The target, a DinB family protein, had this sequence: MADLDLKAELLTALRTARAAMLATLDGLSEYDRRRPLTASGTNLLGLVKHLAGLEYGYLGNTFGRDRYASPTWFRGDLSTEIDMWATPDESTEHIAATYRAACTHADATVAALDLDSPGSVAHWDAGHRGTTLGGILVLMVAETARHAGHADILREQIDDLPGAAVPDALRRTVQAAADPFRAPTA

The starting design, a 65-residue minibinder, had this one: MKKLEVLASDEQDGIYTFALTDGENEMAVVADKDGNIIPNPFPEFEDLVKEYAEQILEIAKEINS

Backbone model:
Amino acid sequence: MADLDLKAELLTALRTARAAMLATLDGLSEYDRRRPLTASGTNLLGLVKHLAGLEYGYLGNTFGRDRYASPTWFRGDLSTEIDMWATPDESTEHIAATYRAACTHADATVAALDLDSPGSVAHWDAGHRGTTLGGILVLMVAETARHAGHADILREQIDDLPGAAVPDALRRTVQAAADPFRAPTA
Amino acid sequence: MKKLEVLASDEQDGIYTFALTDGENEMAVVADKDGNIIPNPFPEFEDLVKEYAEQILEIAKEINS
Repeated sequence: MADLDLKAELLTALRTARAAMLATLDGLSEYDRRRPLTASGTNLLGLVKHLAGLEYGYLGNTFGRDRYASPTWFRGDLSTEIDMWATPDESTEHIAATYRAACTHADATVAALDLDSPGSVAHWDAGHRGTTLGGILVLMVAETARHAGHADILREQIDDLPGAAVPDALRRTVQAAADPFRAPTA
Repeated sequence: MKKLEVLASDEQDGIYTFALTDGENEMAVVADKDGNIIPNPFPEFEDLVKEYAEQILEIAKEINS
């Protein structure tokens, strides 16, 4: 306790969120991994692909570590929001390998730098592009954990198949507590 | 043949990922628990990965021990 290593704690938190994100793909069909699970098009493989881009960008390019091969979609035209969904030619194995590669490249950036090491994010507002490794690690933990949380909820909705087991007692309690607030029927 | 240096590595569910350098190139390699290289989405590294295959497997064994 006398020597907290904040960089190590932030990296552990980031790695935990990365693992949670990938785990949501386990045991699913290719269709369930790809299909839109919200009206806005949110899907599990798209979340992984998007996060791969964030790993390369924030924990690579921001600190001048940009000498790596990267997917064409990461450096190309985003008009189709190509980073938000897997094309039919991109297998789950390909997307997962891309994310693992991006994460390990990001870890090399973290290992090479100190929390106060300066960086610059090219797409932030002019005059406000400066940052540090510590700032970026906080940002990446927040982004990755938030998307992993989205994926956990989406996975639960996939796993809730028709004819599933009797709802949990907590679910019934929560529903009963909410019912007095139902809007009047038309 | 140059000796690979490990810049970073990770393991999850038997999948090993390495950021490696030979001093001139940085490469990302993903391998399963049996040492098979999972197809890398960056085909320009494919020949380099094959060149270093024995070192990559040795590194994977070291990290798992």

The binder's strands lay against a target helix running through Glu93 to Ala108, while its Phe42 and Phe45 met a neighbouring target loop around Ala69. All structures and binding effects described here were inferred by computation, not observed in experiments. Each round mutated the template, meaning the best design so far.

The first round tried Ala8→Arg in the binder's first strand, where alanine rested against target Asp107 and Ala108. Predicted binding stayed about where it was, and the template was kept. Arginine retained both contacts and reached target Thr104, but sat near the like-charged target Arg15, so repulsion may have offset any gain.

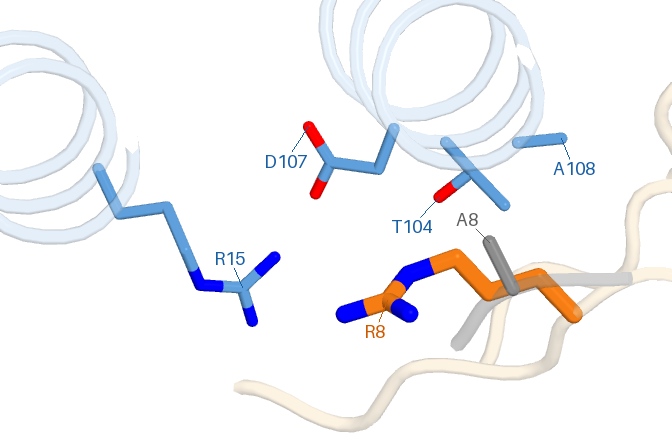
Ala8→Arg beside target Arg15, Thr104, Asp107 and Ala108, with the old side chain gray, the new one orange and target residues blue. Throughout, dashed lines are the polar contacts of just the one model drawn; some don't hold up in repeat predictions, and the text doesn't count them.

Round two combined Asp10→Phe, Gln12→Met and Ile38→Val. On the first strand, Asp10 had grazed target Thr104, and Gln12 target Ala19 and Arg100; the loop residue Ile38 had leaned on target Glu93. Modelled binding deteriorated, and the mutations were dropped. The variant could not be placed reliably, and no single change could be blamed.

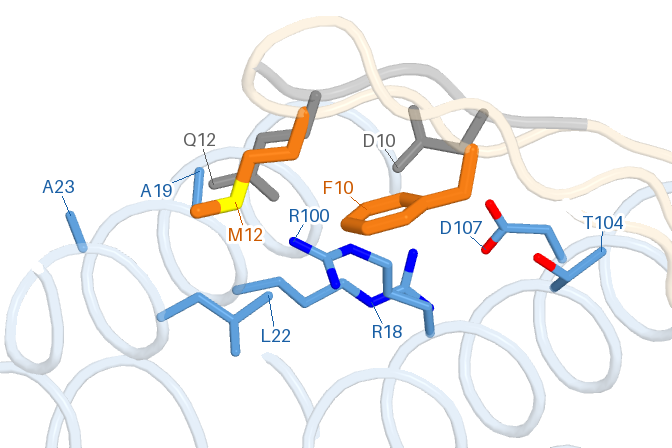
Gln12→Met and Asp10→Phe, with target residues including Ala19, Arg100 and Thr104.

Next came Asp13→Thr, at a binder loop position with no consistent target contact. In silico, it was expected to lower affinity. No dependable binding arrangement emerged, and the contacts did not explain the loss.

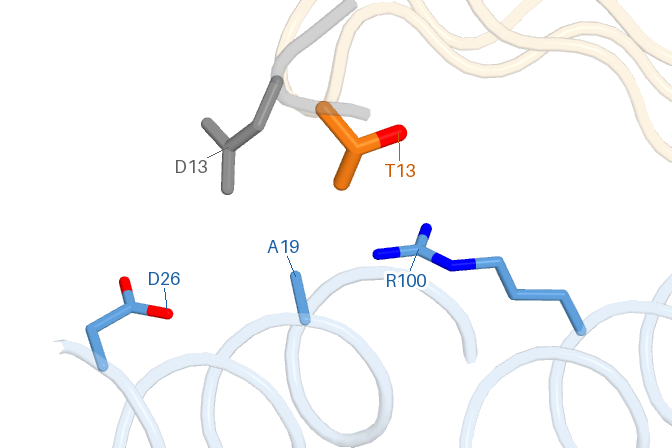
Asp13→Thr, overlaid on the template's pose, with target Ala19, Asp26 and Arg100.

Phe42→Lys replaced a binder loop residue nestled among target Tyr56, Ala69, Ser70, Pro71 and Ala101. With lysine in place, computed binding was weaker than the template's. Its contacts were uncertain, but a flexible, charged chain probably made a poor substitute for an aromatic ring in this largely nonpolar patch.

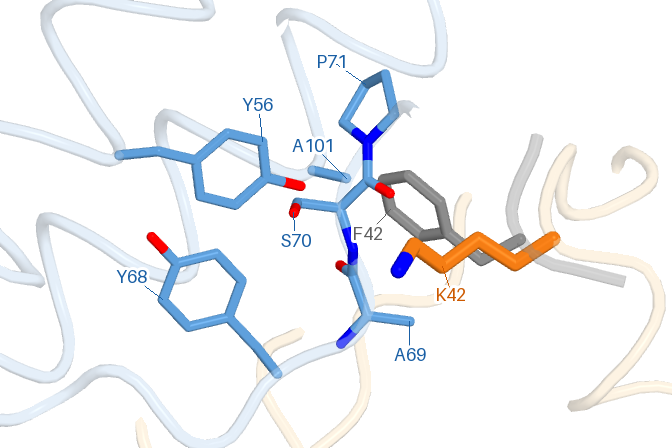
Phe42→Lys, overlaid on the template's pose, among target Tyr56, Tyr68, Ala69, Ser70, Pro71 and Ala101.

Round five tried Asp13→Glu, lengthening the loop side chain that lacked a steady partner. Binding was predicted to get worse, and the binder's placement became unclear. Since glutamate kept the negative charge, charge alone seemed not to account for the preference for aspartate.

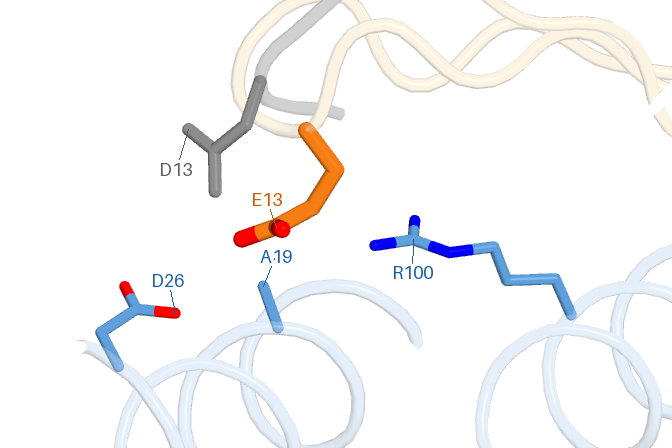
Asp13→Glu, superimposed on the template's pose, with target Ala19, Asp26 and Arg100.

Asp13→Met put a hydrophobic chain at the same unpartnered position. Computed binding deteriorated, leaving no trustworthy contacts to inspect. Aspartate often stabilizes turns, so an effect on the binder's own loop could fit all three replacements, though this remained conjecture.

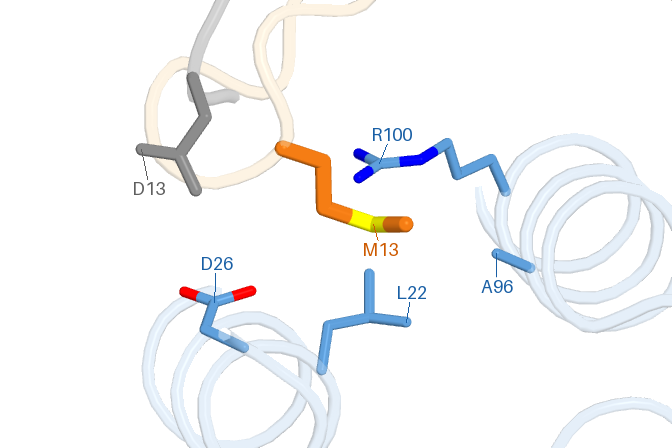
Asp13→Met, superimposed on the template's pose, with target Leu22, Asp26, Ala96 and Arg100.

Round seven brought together Glu26→Lys, Ile38→Met and Glu44→Leu. Glu26, on the binder's third strand, had formed a salt bridge with target Arg65; Ile38 had touched target Glu93; and Glu44, in the binder's helix, had no stable contact. In silico, the trio was expected to reduce affinity. No convincing complex emerged. Reversing the charge opposite Arg65 was a plausible cause, but this round could not isolate it.

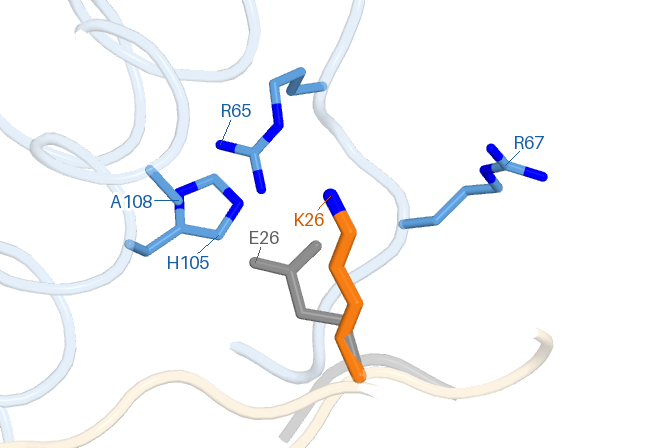
Glu26→Lys from the triple mutant, overlaid on the template's pose, with target Arg65, Arg67, His105 and Ala108.

Glu26→Asp shortened the partner of target Arg65 while preserving its charge. With aspartate there, predicted binding was weaker than for the template. The geometry was uncertain, but salt bridges depend on distance, and the shorter chain may have fallen short.

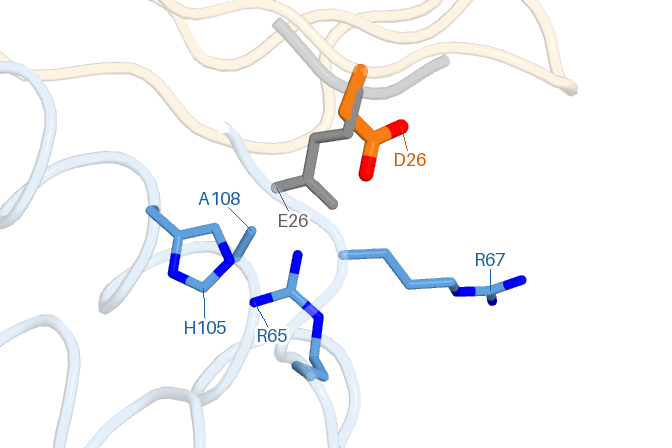
Glu26→Asp, overlaid on the template's pose, with target Arg65, Arg67, His105 and Ala108.

Glu26→Val exchanged the same bridging glutamate for a nonpolar residue. Here, modelled binding got worse, with no clear docking position. Valine generally suits strands, but it had no charge to offer target Arg65, which likely mattered more.

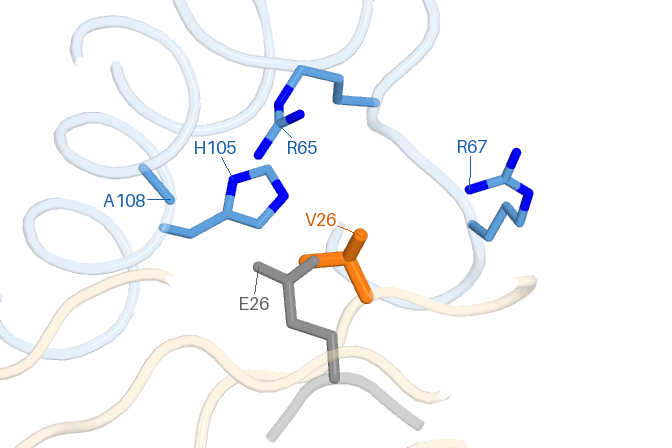
Glu26→Val, with target Arg65, Arg67, His105 and Ala108.

Round ten made Glu26→Lys alone, again opposite target Arg65. Predicted binding deteriorated, and the complex was poorly defined. Taken together, the replacements suggested that this position needed both glutamate's charge and its reach. The starting design remained the template.

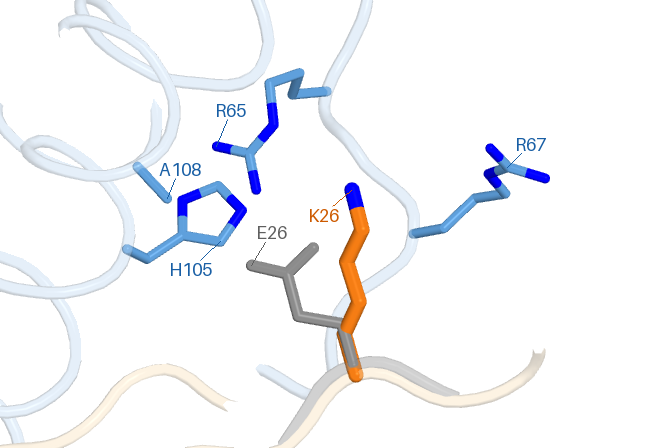
Glu26→Lys alone, superimposed on the template's pose, with target Arg65, Arg67, His105 and Ala108.

Thr17→Ser removed a methyl group from the binder's second strand, where threonine lay against target Arg100 and Thr104. In silico, it was expected to raise affinity, and the variant became the template. Serine kept only the Arg100 contact, while binder Glu44 gained a salt bridge to target Arg75. The smaller side chain may have let the binder settle differently against the helix.

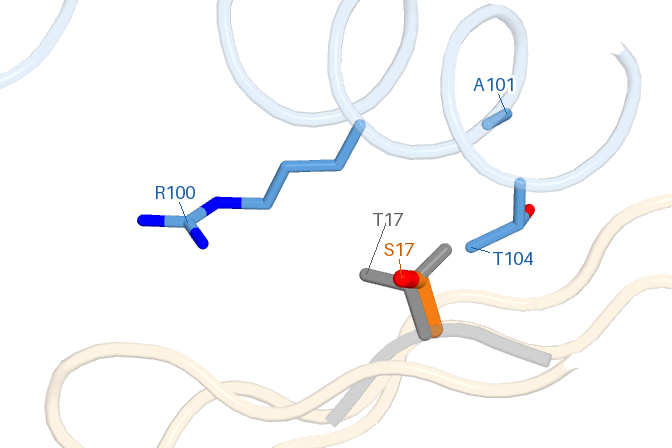
Thr17→Ser, with target Arg100, Ala101 and Thr104.

On the same binder strand, Ala19→Glu replaced a residue touching target Thr104. With glutamate in place, computed binding was about the same as the template's, and the mutation was not kept. It formed a salt bridge with target Arg65 and a hydrogen bond with target His105. However, binder Ala8 lost touch with target Asp107 and Ala108, and binder Ser17 with target Arg100, so the gains and losses apparently cancelled.

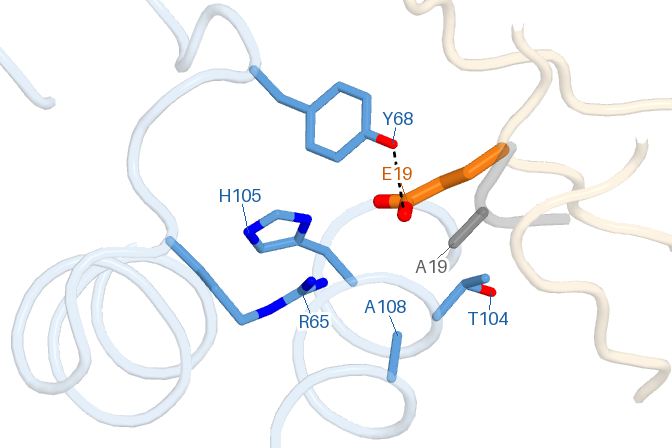
Ala19→Glu, with target Arg65, Tyr68, Thr104, His105 and Ala108.

Asn40→His altered a binder loop residue that only brushed target His94. Predicted binding got better, and His40 joined Ser17 in the template. Histidine still made little contact, so its immediate surroundings did not explain the result. Elsewhere, binder Leu7 met target Ala108, and binder Ser9 and Asp10 engaged target Arg15, while some contacts lapsed, including that of binder Phe42 with target Ser70. This suggested an indirect shift in seating.

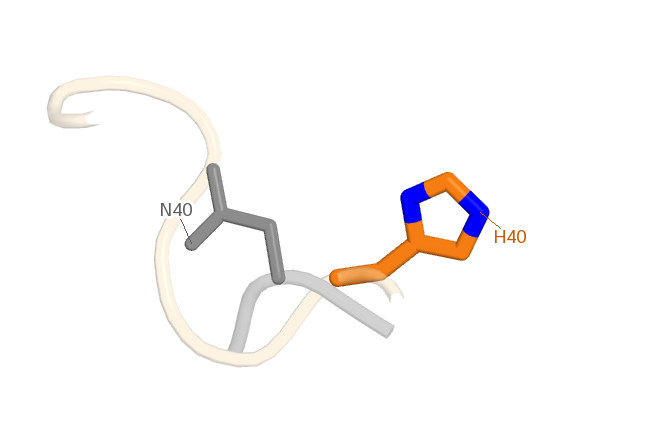
Asn40→His, with no target residue near enough to be drawn.

Ala8→Gly removed the first-strand methyl group that now rested on target Asp107. Modelled binding deteriorated sharply, and no reliable arrangement was found. Since arginine had been tolerated in an earlier template, the likely problem was having no side chain, which sacrifices packing and can loosen a strand.

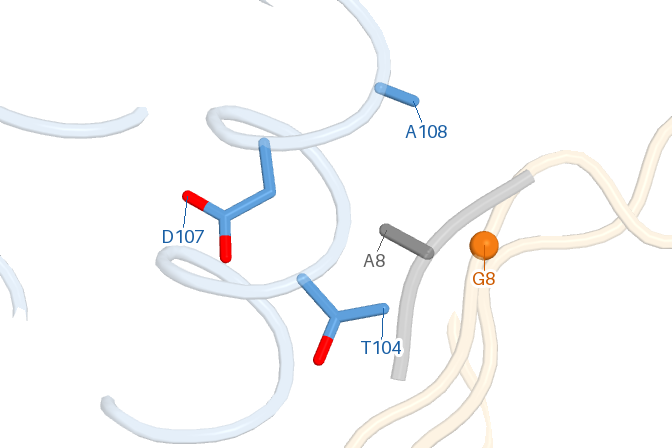
Ala8→Gly, with target Thr104, Asp107 and Ala108.

Round fifteen combined Ser17→Arg, Ala19→Leu and Val30→Met across the binder's sheet. Ser17 had contacted target Arg100, Ala19 target Thr104, and Val30 target Ala97, Arg100 and Ala101. In silico, the set was expected to lower affinity greatly, and it was discarded. The new contacts could not be established. Three larger side chains may have crowded the target helix, although their separate effects were unknown.

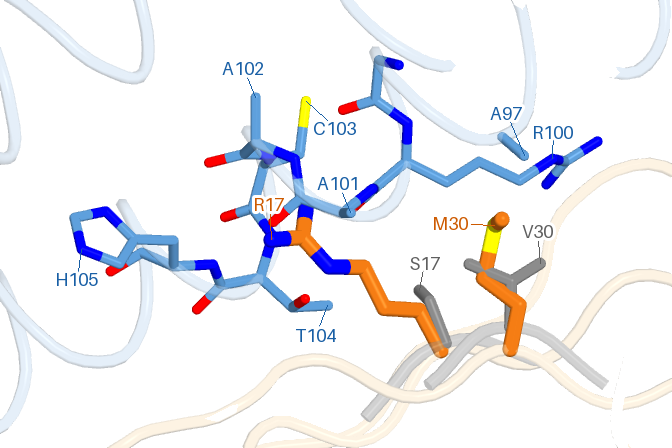
Ser17→Arg and Val30→Met, overlaid on the template's pose, with target residues including Ala97, Arg100, Ala101 and Thr104.

Round sixteen combined Pro41→Gly, Glu44→Lys and Phe45→Trp where the binder's loop entered its helix. Pro41 had skimmed target His94 and Thr98, Glu44 had touched target Ala69 and hydrogen-bonded to its backbone, and Phe45 had rested on target Tyr68. With these in place, predicted binding was far stronger than the template's, and all three were kept.

Trp45 lay against target Tyr56, Asp66, Ala69, Ala101 and His105, and hydrogen-bonded to Asp66. Lys44 formed a salt bridge with that same aspartate and still touched Ala69, while Gly41 made only glancing contacts. The larger ring, the complementary charge and a more flexible loop could each have helped, but none was tested alone.

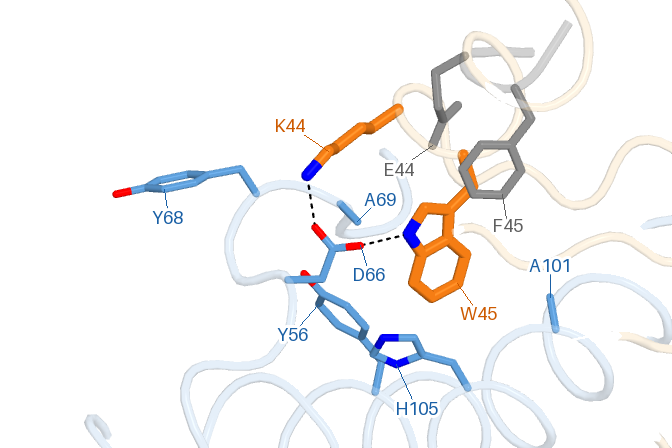
Phe45→Trp and Glu44→Lys, with target Tyr56, Asp66, Tyr68, Ala69, Ala101 and His105.

The best design overall carried Thr17→Ser, Asn40→His, Pro41→Gly, Glu44→Lys and Phe45→Trp. It was predicted to bind far better than the starting design, through a confidently modelled interface. Its sequence was: MKKLEVLASDEQDGIYSFALTDGENEMAVVADKDGNIIPHGFPKWEDLVKEYAEQILEIAKEINS

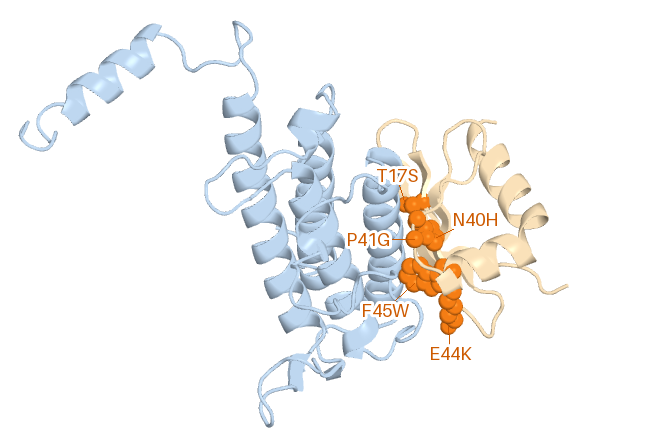
The whole final complex, with the target pale blue, the binder pale orange and the side chains that differ from the start as orange spheres.

For this target, the predictions favored compact side chains facing the helix: binder Ala8, Ser17, Ala19, Ala28 and Val30 along target Ala97 to Ala108. Beside them, they favored aromatic rings at binder positions 42 and 45, against target Tyr56, Ala101 and the adjoining loop. Complementary charges completed the interface, with binder Glu26 paired to target Arg65, Asp10 to target Arg15 and Lys44 to target Asp66. Binder His40 ended up against target Ala97 and Ala101, and the support for Gly41, Lys44 and Trp45 applied only to the group.

The predictions argued against shortening, neutralizing or reversing the binder's acidic side chain at 26, putting lysine at 42 or glycine at 8, and enlarging 17, 19 and 30 together. They also favored keeping binder Asp13, even though it ended up near the like-charged target Asp26, a reminder that a residue without a helpful contact is not necessarily free to change.